The target was an HTH LytTR-type domain-containing protein from a Flavobacteriales bacterium.

Target sequence: MPEQANKLEQKPQAMRTDTNGGNKERILIKANYQLVPVNLDEILFIKALSDYVIIKTTTGKYITLSTMKDMVSSLPENVFVRSHRSFIVNLDKVSAVKGSTIEIRDSEMRFSVPIGRAYKKDFKASLNAA

Starting antibody Fv, numbered sequentially along each chain: VH: EVQLVESGGGLVQPGGSLRLSCAASGFTSSDIYIHWVRQAPGKGLEWVAYINESEGMIYYADSVKGRFTISADTSKNTAYLQMNSLRAEDTAVYYCARQRDGSDKSDTGLAYWGQGTLVTVSS VL: DIQMTQSPSSLSASVGDRVTITCRASQSIVDFLAWYQQKPGKAPKLLIYSASTLQSGVPSRFSGSRSGTDFTLTISSLQPEDFATYYCQQGIDYPWTFGQGTKVEIK

Backbone model:
Amino acid sequence: MPEQANKLEQKPQAMRTDTNGGNKERILIKANYQLVPVNLDEILFIKALSDYVIIKTTTGKYITLSTMKDMVSSLPENVFVRSHRSFIVNLDKVSAVKGSTIEIRDSEMRFSVPIGRAYKKDFKASLNAA
Amino acid sequence: EVQLVESGGGLVQPGGSLRLSCAASGFTSSDIYIHWVRQAPGKGLEWVAYINESEGMIYYADSVKGRFTISADTSKNTAYLQMNSLRAEDTAVYYCARQRDGSDKSDTGLAYWGQGTLVTVSS
Amino acid sequence: DIQMTQSPSSLSASVGDRVTITCRASQSIVDFLAWYQQKPGKAPKLLIYSASTLQSGVPSRFSGSRSGTDFTLTISSLQPEDFATYYCQQGIDYPWTFGQGTKVEIK
Repeated sequence: MPEQANKLEQKPQAMRTDTNGGNKERILIKANYQLVPVNLDEILFIKALSDYVIIKTTTGKYITLSTMKDMVSSLPENVFVRSHRSFIVNLDKVSAVKGSTIEIRDSEMRFSVPIGRAYKKDFKASLNAA
Repeated sequence: EVQLVESGGGLVQPGGSLRLSCAASGFTSSDIYIHWVRQAPGKGLEWVAYINESEGMIYYADSVKGRFTISADTSKNTAYLQMNSLRAEDTAVYYCARQRDGSDKSDTGLAYWGQGTLVTVSS
Repeated sequence: DIQMTQSPSSLSASVGDRVTITCRASQSIVDFLAWYQQKPGKAPKLLIYSASTLQSGVPSRFSGSRSGTDFTLTISSLQPEDFATYYCQQGIDYPWTFGQGTKVEIK
């Protein structure tokens, strides 16, 4: 049984590209039977759907088999914060918070992401610290 | 027996308002997660709005944003669609529908449908 | 928004025929695709969810399949009660969207 396949399917892994002074943080995602690097600064939010997570980025989306727990634990916690049992948001992409709704803006596109009751205090604290 | 029943349809002038109700019964969970889907005469199905009350999720089609408001009253097992600033193109049969009982709400299949309520917007 | 394109828009068939209806998504929806049957004056009835899973109480002559973003509803041997309009629907992203429908008529 190849451990690499089980490892990749159970937990996404963050990685850093080694370049001269131009390091980017990326996460490796198994999508369509391929291992795809996704730049963290392009991620807008992450949504759970069934056994999948959908990683919405500035250039499109990636769909991978993962839990929200594993996804959030593989990301920088001061930047990616769980707002709801089904959502993780990139704090650097939040444009407004209105009641229990987070607005995320990318060019002319707008996205609404909920804040769950159990997540409200921690999310607001993370937003203020950013 | 699981059942969804719509009410509140009728004839209204452009610019008017109506409030639709979707009463749910017979489900094992008291969670309210209801879609509104409409069908104009002789046309196909158009998704309108969704509420998942326990998860705090509300979404609208672009064609109704700012005019329609979806809400729920868990004590009555009822979802509502408040429709304001009605236009002729809002004329349709309005269905409420939901996924299978006990599913994780990510299930895309709308297994339960009401019989629909007709909204006619005409001068 | 994700556009769902059904084909054909209508077809004529005889009892006993094998009928195939296709639906194409404008972007990946994985398996988050449902098929509905609707008869005149009635609410839609769910046939298939998750692209290929048969809803409880639906006859086994109905089946669904996926190839990438192309989805197929098949009726293996058309019965008199199967003359209806059929819709596909994606549920991966809001707004949820339906195909424009396929009317299956008696020949």

Binding was never measured, and all structures and outcomes described here were computed.

The first mutant carried VH D104→E in CDR-H3, where the aspartate had no stable contact with the target. Its predicted affinity rose above that of the starting design, and it became the reference. VH E104 formed a salt bridge with target R85 and a main-chain hydrogen bond with S50, probably helped by its longer reach. Elsewhere, VH M57 settled against target P114, and VH Y59 hydrogen-bonded to the backbone of target S112.

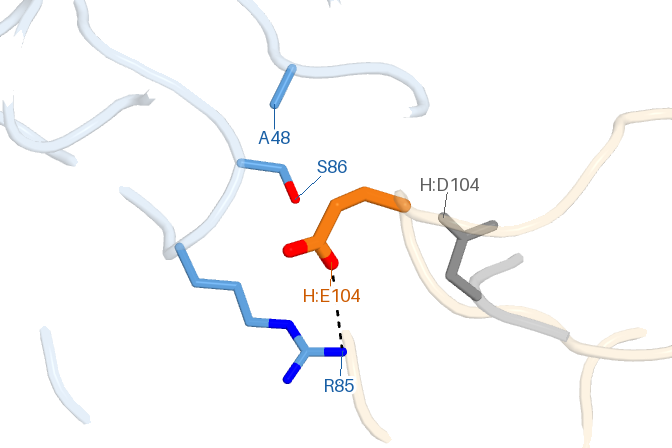
VH D104→E near target A48, R85 and S86, with the old binder overlaid on the new pose, the old side chain gray, the new one orange and target residues blue. Dashes in these pictures mark polar contacts in a single prediction; only those that persist from model to model count as bonds in the text.

VL D93→Y replaced a CDR-L3 aspartate that formed salt bridges with target K47 and K61. For predicted binding, the mutation was highly detrimental. The mutant could not be placed reliably on the target, plausibly because a bulky, neutral ring could not replace the charge pairing.

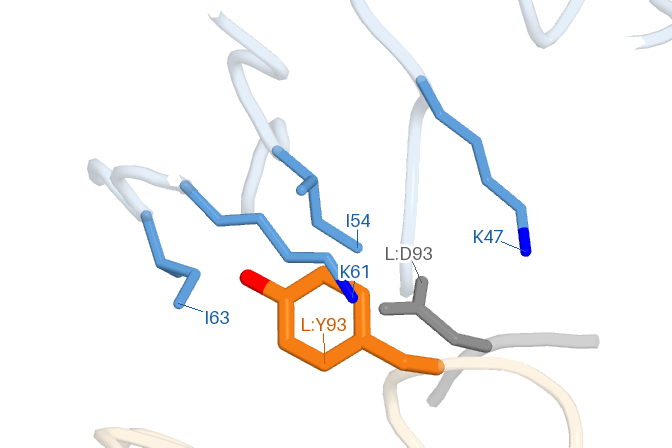
VL D93→Y with target K47, I54, K61 and I63.

VH G56→N, at a CDR-H2 glycine that grazed target P114, was combined with VL D93→E, at the aspartate bridging target K47 and K61. According to the prediction, this mutant bound better than the reference, and both mutations were carried forward. VH N56 lay against target S100 and hydrogen-bonded to the backbone of I115, while VL E93 paired only with target K61. The VH E53 backbone also gained a hydrogen bond to target R117. The added CDR-H2 contacts may explain the gain, although neither mutation was tested alone.

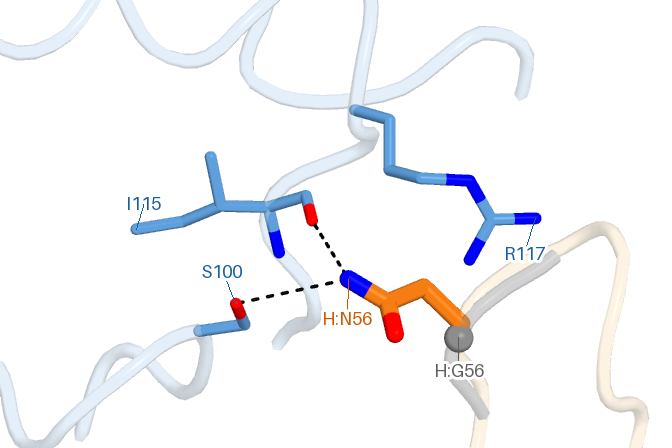
VH G56→N with target S100, I115 and R117.

VL D31→N changed a CDR-L1 residue with no stable target contact, and VL E93→D shortened the acid paired with target K61. Predicted affinity stayed about level, and the reference was retained. VL N31 remained unengaged, whereas VL D93 formed salt bridges with target K47, K56 and K61. Either acid appeared to suit this lysine cluster, and extra bridges brought no evident advantage.

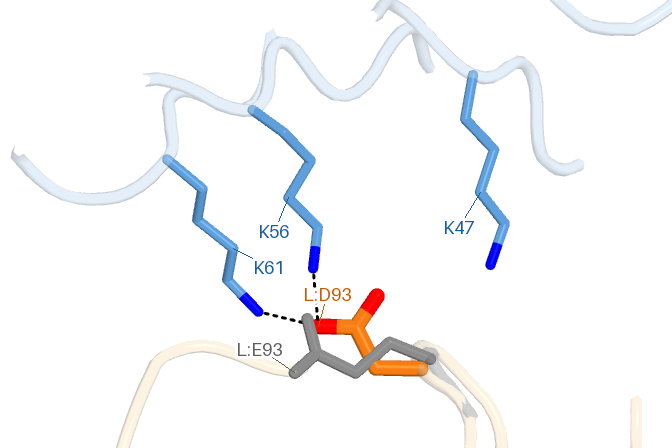
VL E93→D with target K47, K56 and K61.

VH M57→L, at the CDR-H2 methionine resting on target P114, was paired with VL E93→D, at the acid bridging target K61. In the model, the pair was strongly detrimental to binding. The new residues kept those same partners, but VH Y59 lost its hydrogen bond and packing with target S112. Since VL E93→D had been tolerated in the preceding mutant, the branched leucine was the likelier cause, perhaps fitting less well than a flexible methionine.

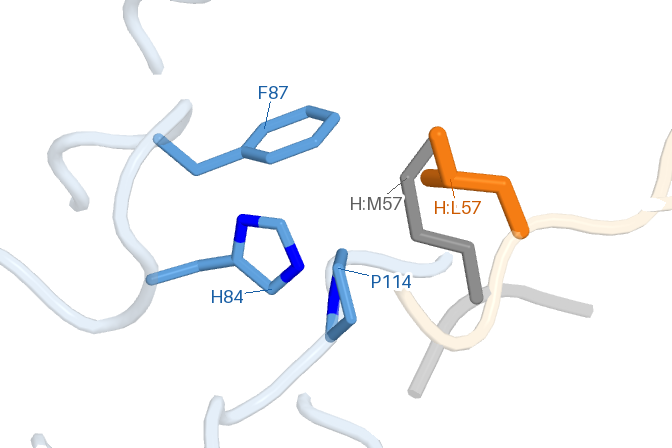
VH M57→L with target H84, F87 and P114.

VL F32→Y added a hydroxyl to a CDR-L1 ring that contacted target L49, S50 and Y52. The mutant was predicted to bind worse than the reference. The tyrosine stayed against target L49 and hydrogen-bonded to its backbone, but lost S50 and Y52. Accommodating the hydroxyl probably cost more in packing than the new bond returned.

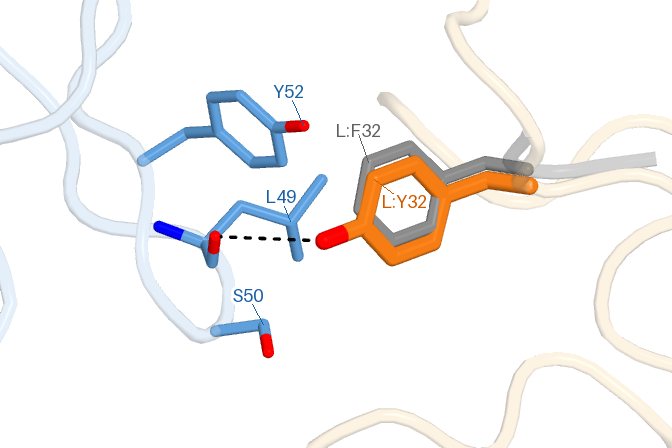
VL F32→Y with target L49, S50 and Y52.

VH Y59→R replaced the CDR-H2 tyrosine that lay against and hydrogen-bonded to target S112, while VL V30→E replaced a CDR-L1 valine touching target Y52 and I63. Computed affinity sank far below the reference, and no dependable pose emerged. Both mutations put charge where a neutral side chain had packed, and either could have been responsible.

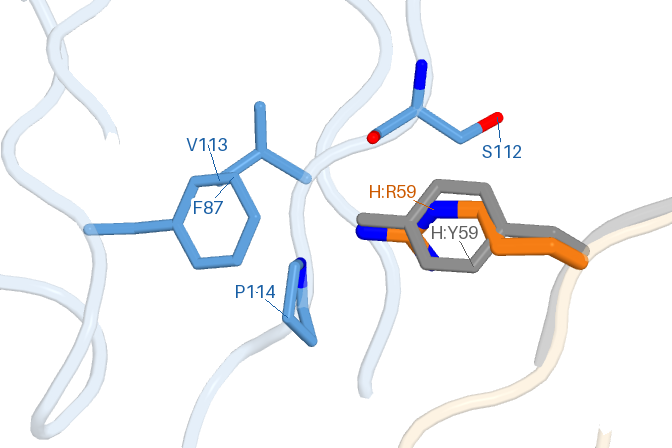
VH Y59→R, overlaid on the earlier design's pose, with target F87, S112, V113 and P114.

VL E93→Q neutralized the partner of target K61, and VL Y94→Q replaced its CDR-L3 neighbor, which only brushed target K47. The predicted effect on binding was severely detrimental, leaving the pose uncertain. Loss of the charge may have contributed, as may loss of a ring that supported the loop.

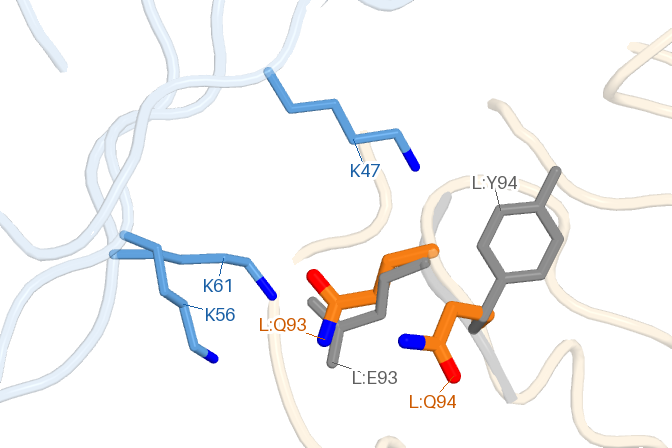
VL E93→Q and Y94→Q, overlaid on the earlier design's pose, with target K47, K56 and K61.

VH E53→M altered a CDR-H2 residue whose backbone bonded to target R117, and VL F32→G removed the ring contacting target L49, S50 and Y52. The prediction had this mutant binding far worse than the reference, with no well-defined pose. Losing the aromatic packing was a plausible cause, although the mutations were not separated.

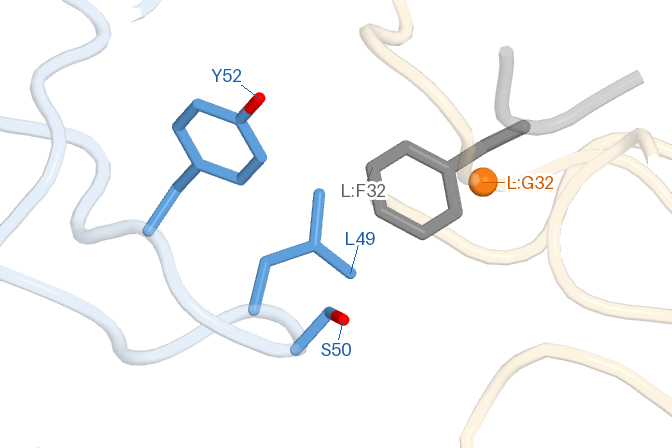
VL F32→G with target L49, S50 and Y52.

VL E93→W exchanged the acid paired with target K61 for a large aromatic residue. Modelled affinity fell below the reference. The tryptophan contacted target F45, I54, K56 and K61, but the VL S28 backbone lost its hydrogen bond to K61, and VH Y59 disengaged from target S112. The new packing apparently did not make up for the missing charge and these wider losses.

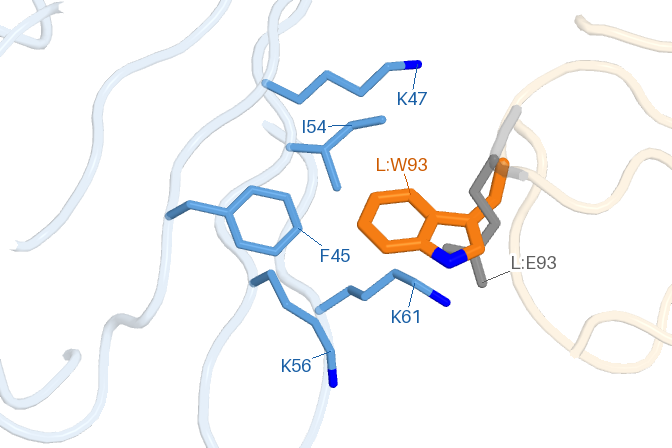
VL E93→W with target F45, K47, I54, K56 and K61.

VH Y59→W enlarged the residue that rested on target S112 and hydrogen-bonded to its backbone. This was predicted to be detrimental to binding. The tryptophan met target F87 instead, suggesting that the tyrosine's fit and hydroxyl were worth more than a larger ring.

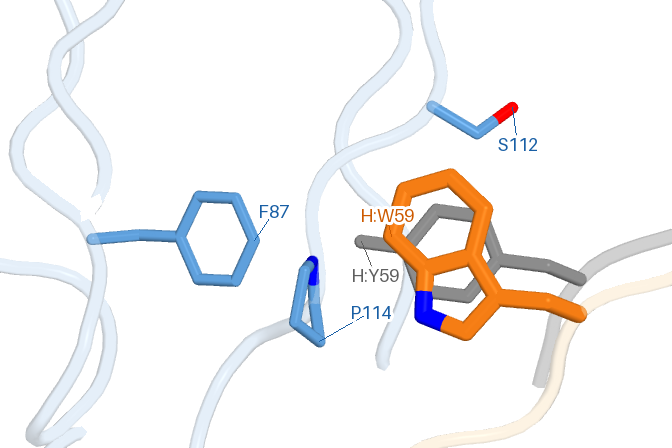
VH Y59→W with target F87, S112 and P114.

VL S28→R, at a CDR-L1 serine whose backbone bonded to target K61, was combined with VL E93→D, at the acid paired with that lysine. By prediction, the mutant bound worse than the reference. VL R28 leaned on target I63 without the backbone bond, while VL D93 bridged target K56 and K61. The lost bond or the added positive charge near the lysines may have been at fault, but the arginine was not tested alone.

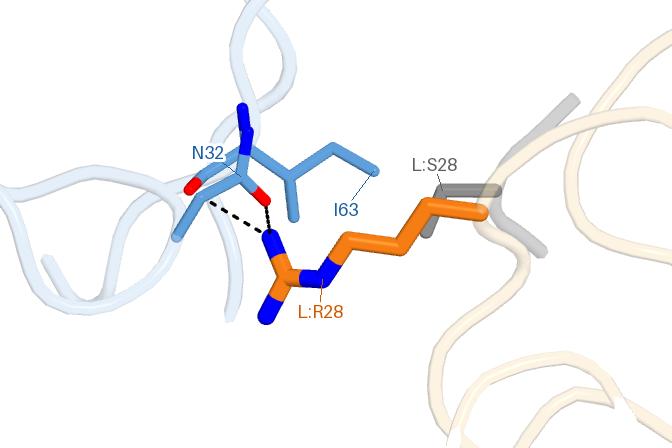
VL S28→R with target N32 and I63.

VL I92→W replaced a CDR-L3 isoleucine that nestled against target L49 and I54 and bonded through its backbone to K47. Predicted affinity dropped far below the reference. No reliable pose was found, probably because the indole was too large for this hydrophobic site.

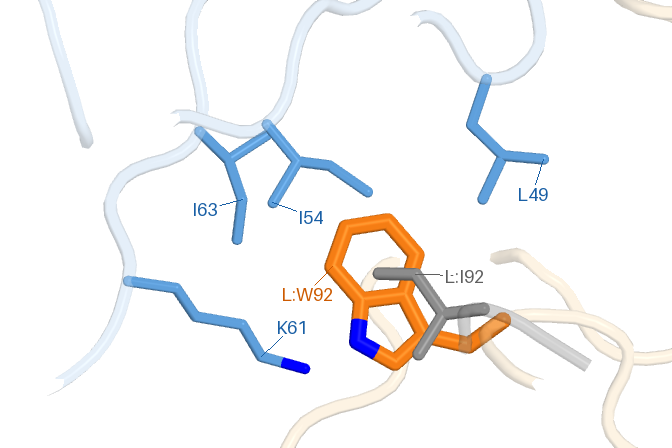
VL I92→W with target L49, I54, K61 and I63.

VH N56→Y replaced the asparagine contacting target S100 and the I115 backbone. For predicted binding, the mutation was roughly neutral, and it was not kept. The tyrosine lay against target R117 and hydrogen-bonded to it, while the backbones of VH E53 and S54 lost their bonds to that arginine. The gains and losses appeared to cancel.

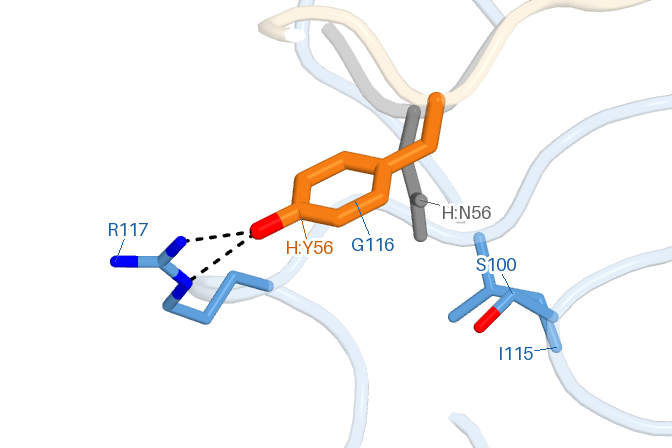
VH N56→Y with target S100, I115, G116 and R117.

VL I92→E introduced an acid at the position contacting target L49, I54 and K47. The mutant was computed to bind far worse than the reference, and its placement was uncertain. Despite the nearby lysines, a carboxylate was probably costly to bury against hydrophobic side chains.

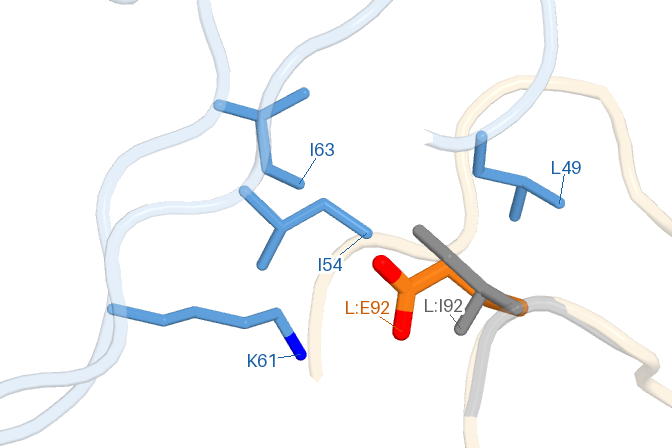
VL I92→E, overlaid on the earlier design's pose, with target L49, I54, K61 and I63.

VH Y33→A removed a CDR-H1 ring with no stable target contact, and VH E53→L replaced the glutamate whose backbone bonded to target R117. Predicted affinity rose above the reference, and both mutations were carried forward. VH A33 remained unengaged, and VH L53 only grazed target R117. The contacts did not explain the gain, which could not be assigned to either mutation.

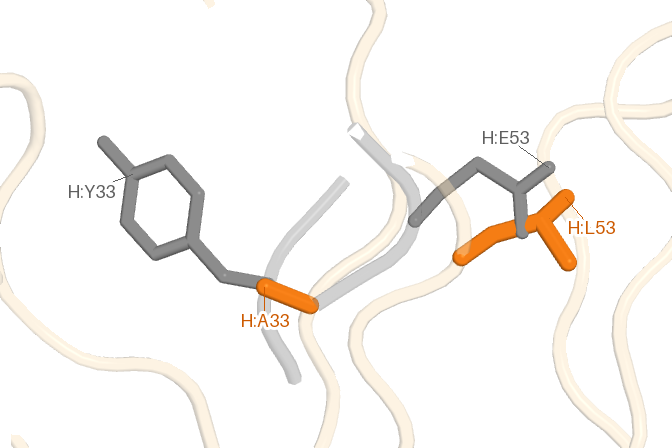
VH Y33→A and E53→L, with no target residue close enough to be drawn.

VH L53→Y enlarged the residue grazing target R117, and VL G91→K added a side chain to a CDR-L3 glycine in marginal contact with target L49. The pair was predicted to be highly detrimental to binding, and yielded no trustworthy pose. Either larger residue might have crowded its loop, and the lysine also added positive charge near a basic surface.

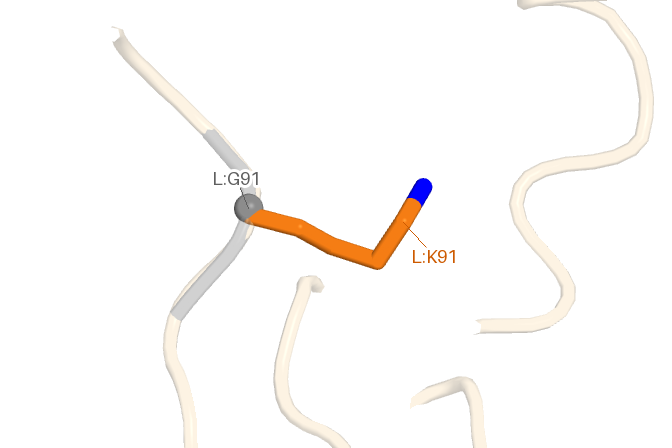
VL G91→K, overlaid on the earlier design's pose, with no target residue close enough to be drawn.

The best design overall carried VH Y33→A, E53→L, G56→N and D104→E, together with VL D93→E. It was predicted to bind far better than the starting design, with moderate confidence in the modelled interface.

Final sequence: VH: EVQLVESGGGLVQPGGSLRLSCAASGFTSSDIAIHWVRQAPGKGLEWVAYINLSENMIYYADSVKGRFTISADTSKNTAYLQMNSLRAEDTAVYYCARQRDGSEKSDTGLAYWGQGTLVTVSS VL: DIQMTQSPSSLSASVGDRVTITCRASQSIVDFLAWYQQKPGKAPKLLIYSASTLQSGVPSRFSGSRSGTDFTLTISSLQPEDFATYYCQQGIEYPWTFGQGTKVEIK

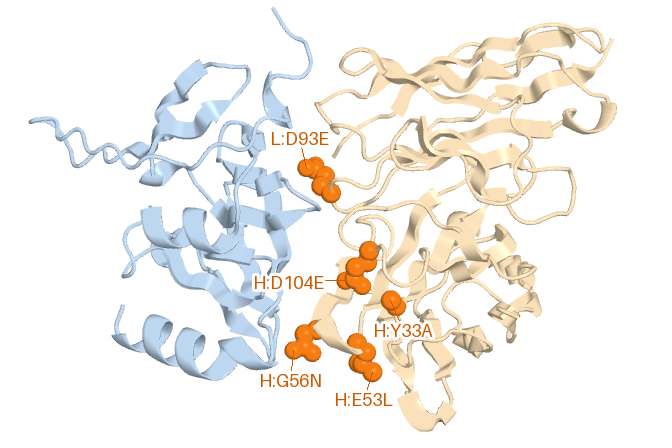
The final complex, with the target pale blue, the binder pale orange and side chains that differ from the start as orange spheres.

On the VL side, the predictions favored well-fitted nonpolar residues: V30 against target Y52 and I63, F32 against target L49, S50 and Y52, and I92 against target L49 and I54. VL Q27 and the VL S28 backbone hydrogen-bonded to target K61. An acid of either length was preferred at VL 93, beside the target lysines, although its salt bridge was not evident in the final model.

On the VH side, the favored arrangement placed E55 against target H84 and R85, M57 on target P114 and Y59 at target S112, with the S54 backbone bonded to target R117. VH 56 accepted asparagine or tyrosine. Glutamate was favored over aspartate at VH 104, although in the final model it was neighboring VH K105 that bonded to the target S50 backbone, its charge lying close to R85.

The predictions argued against extra bulk or charge at VL 92, a hydroxyl on VL F32, tryptophan at VH 59 and aromatic residues at VL 93. They also disfavored mutants that loosened VH Y59 from target S112, even when new contacts appeared elsewhere.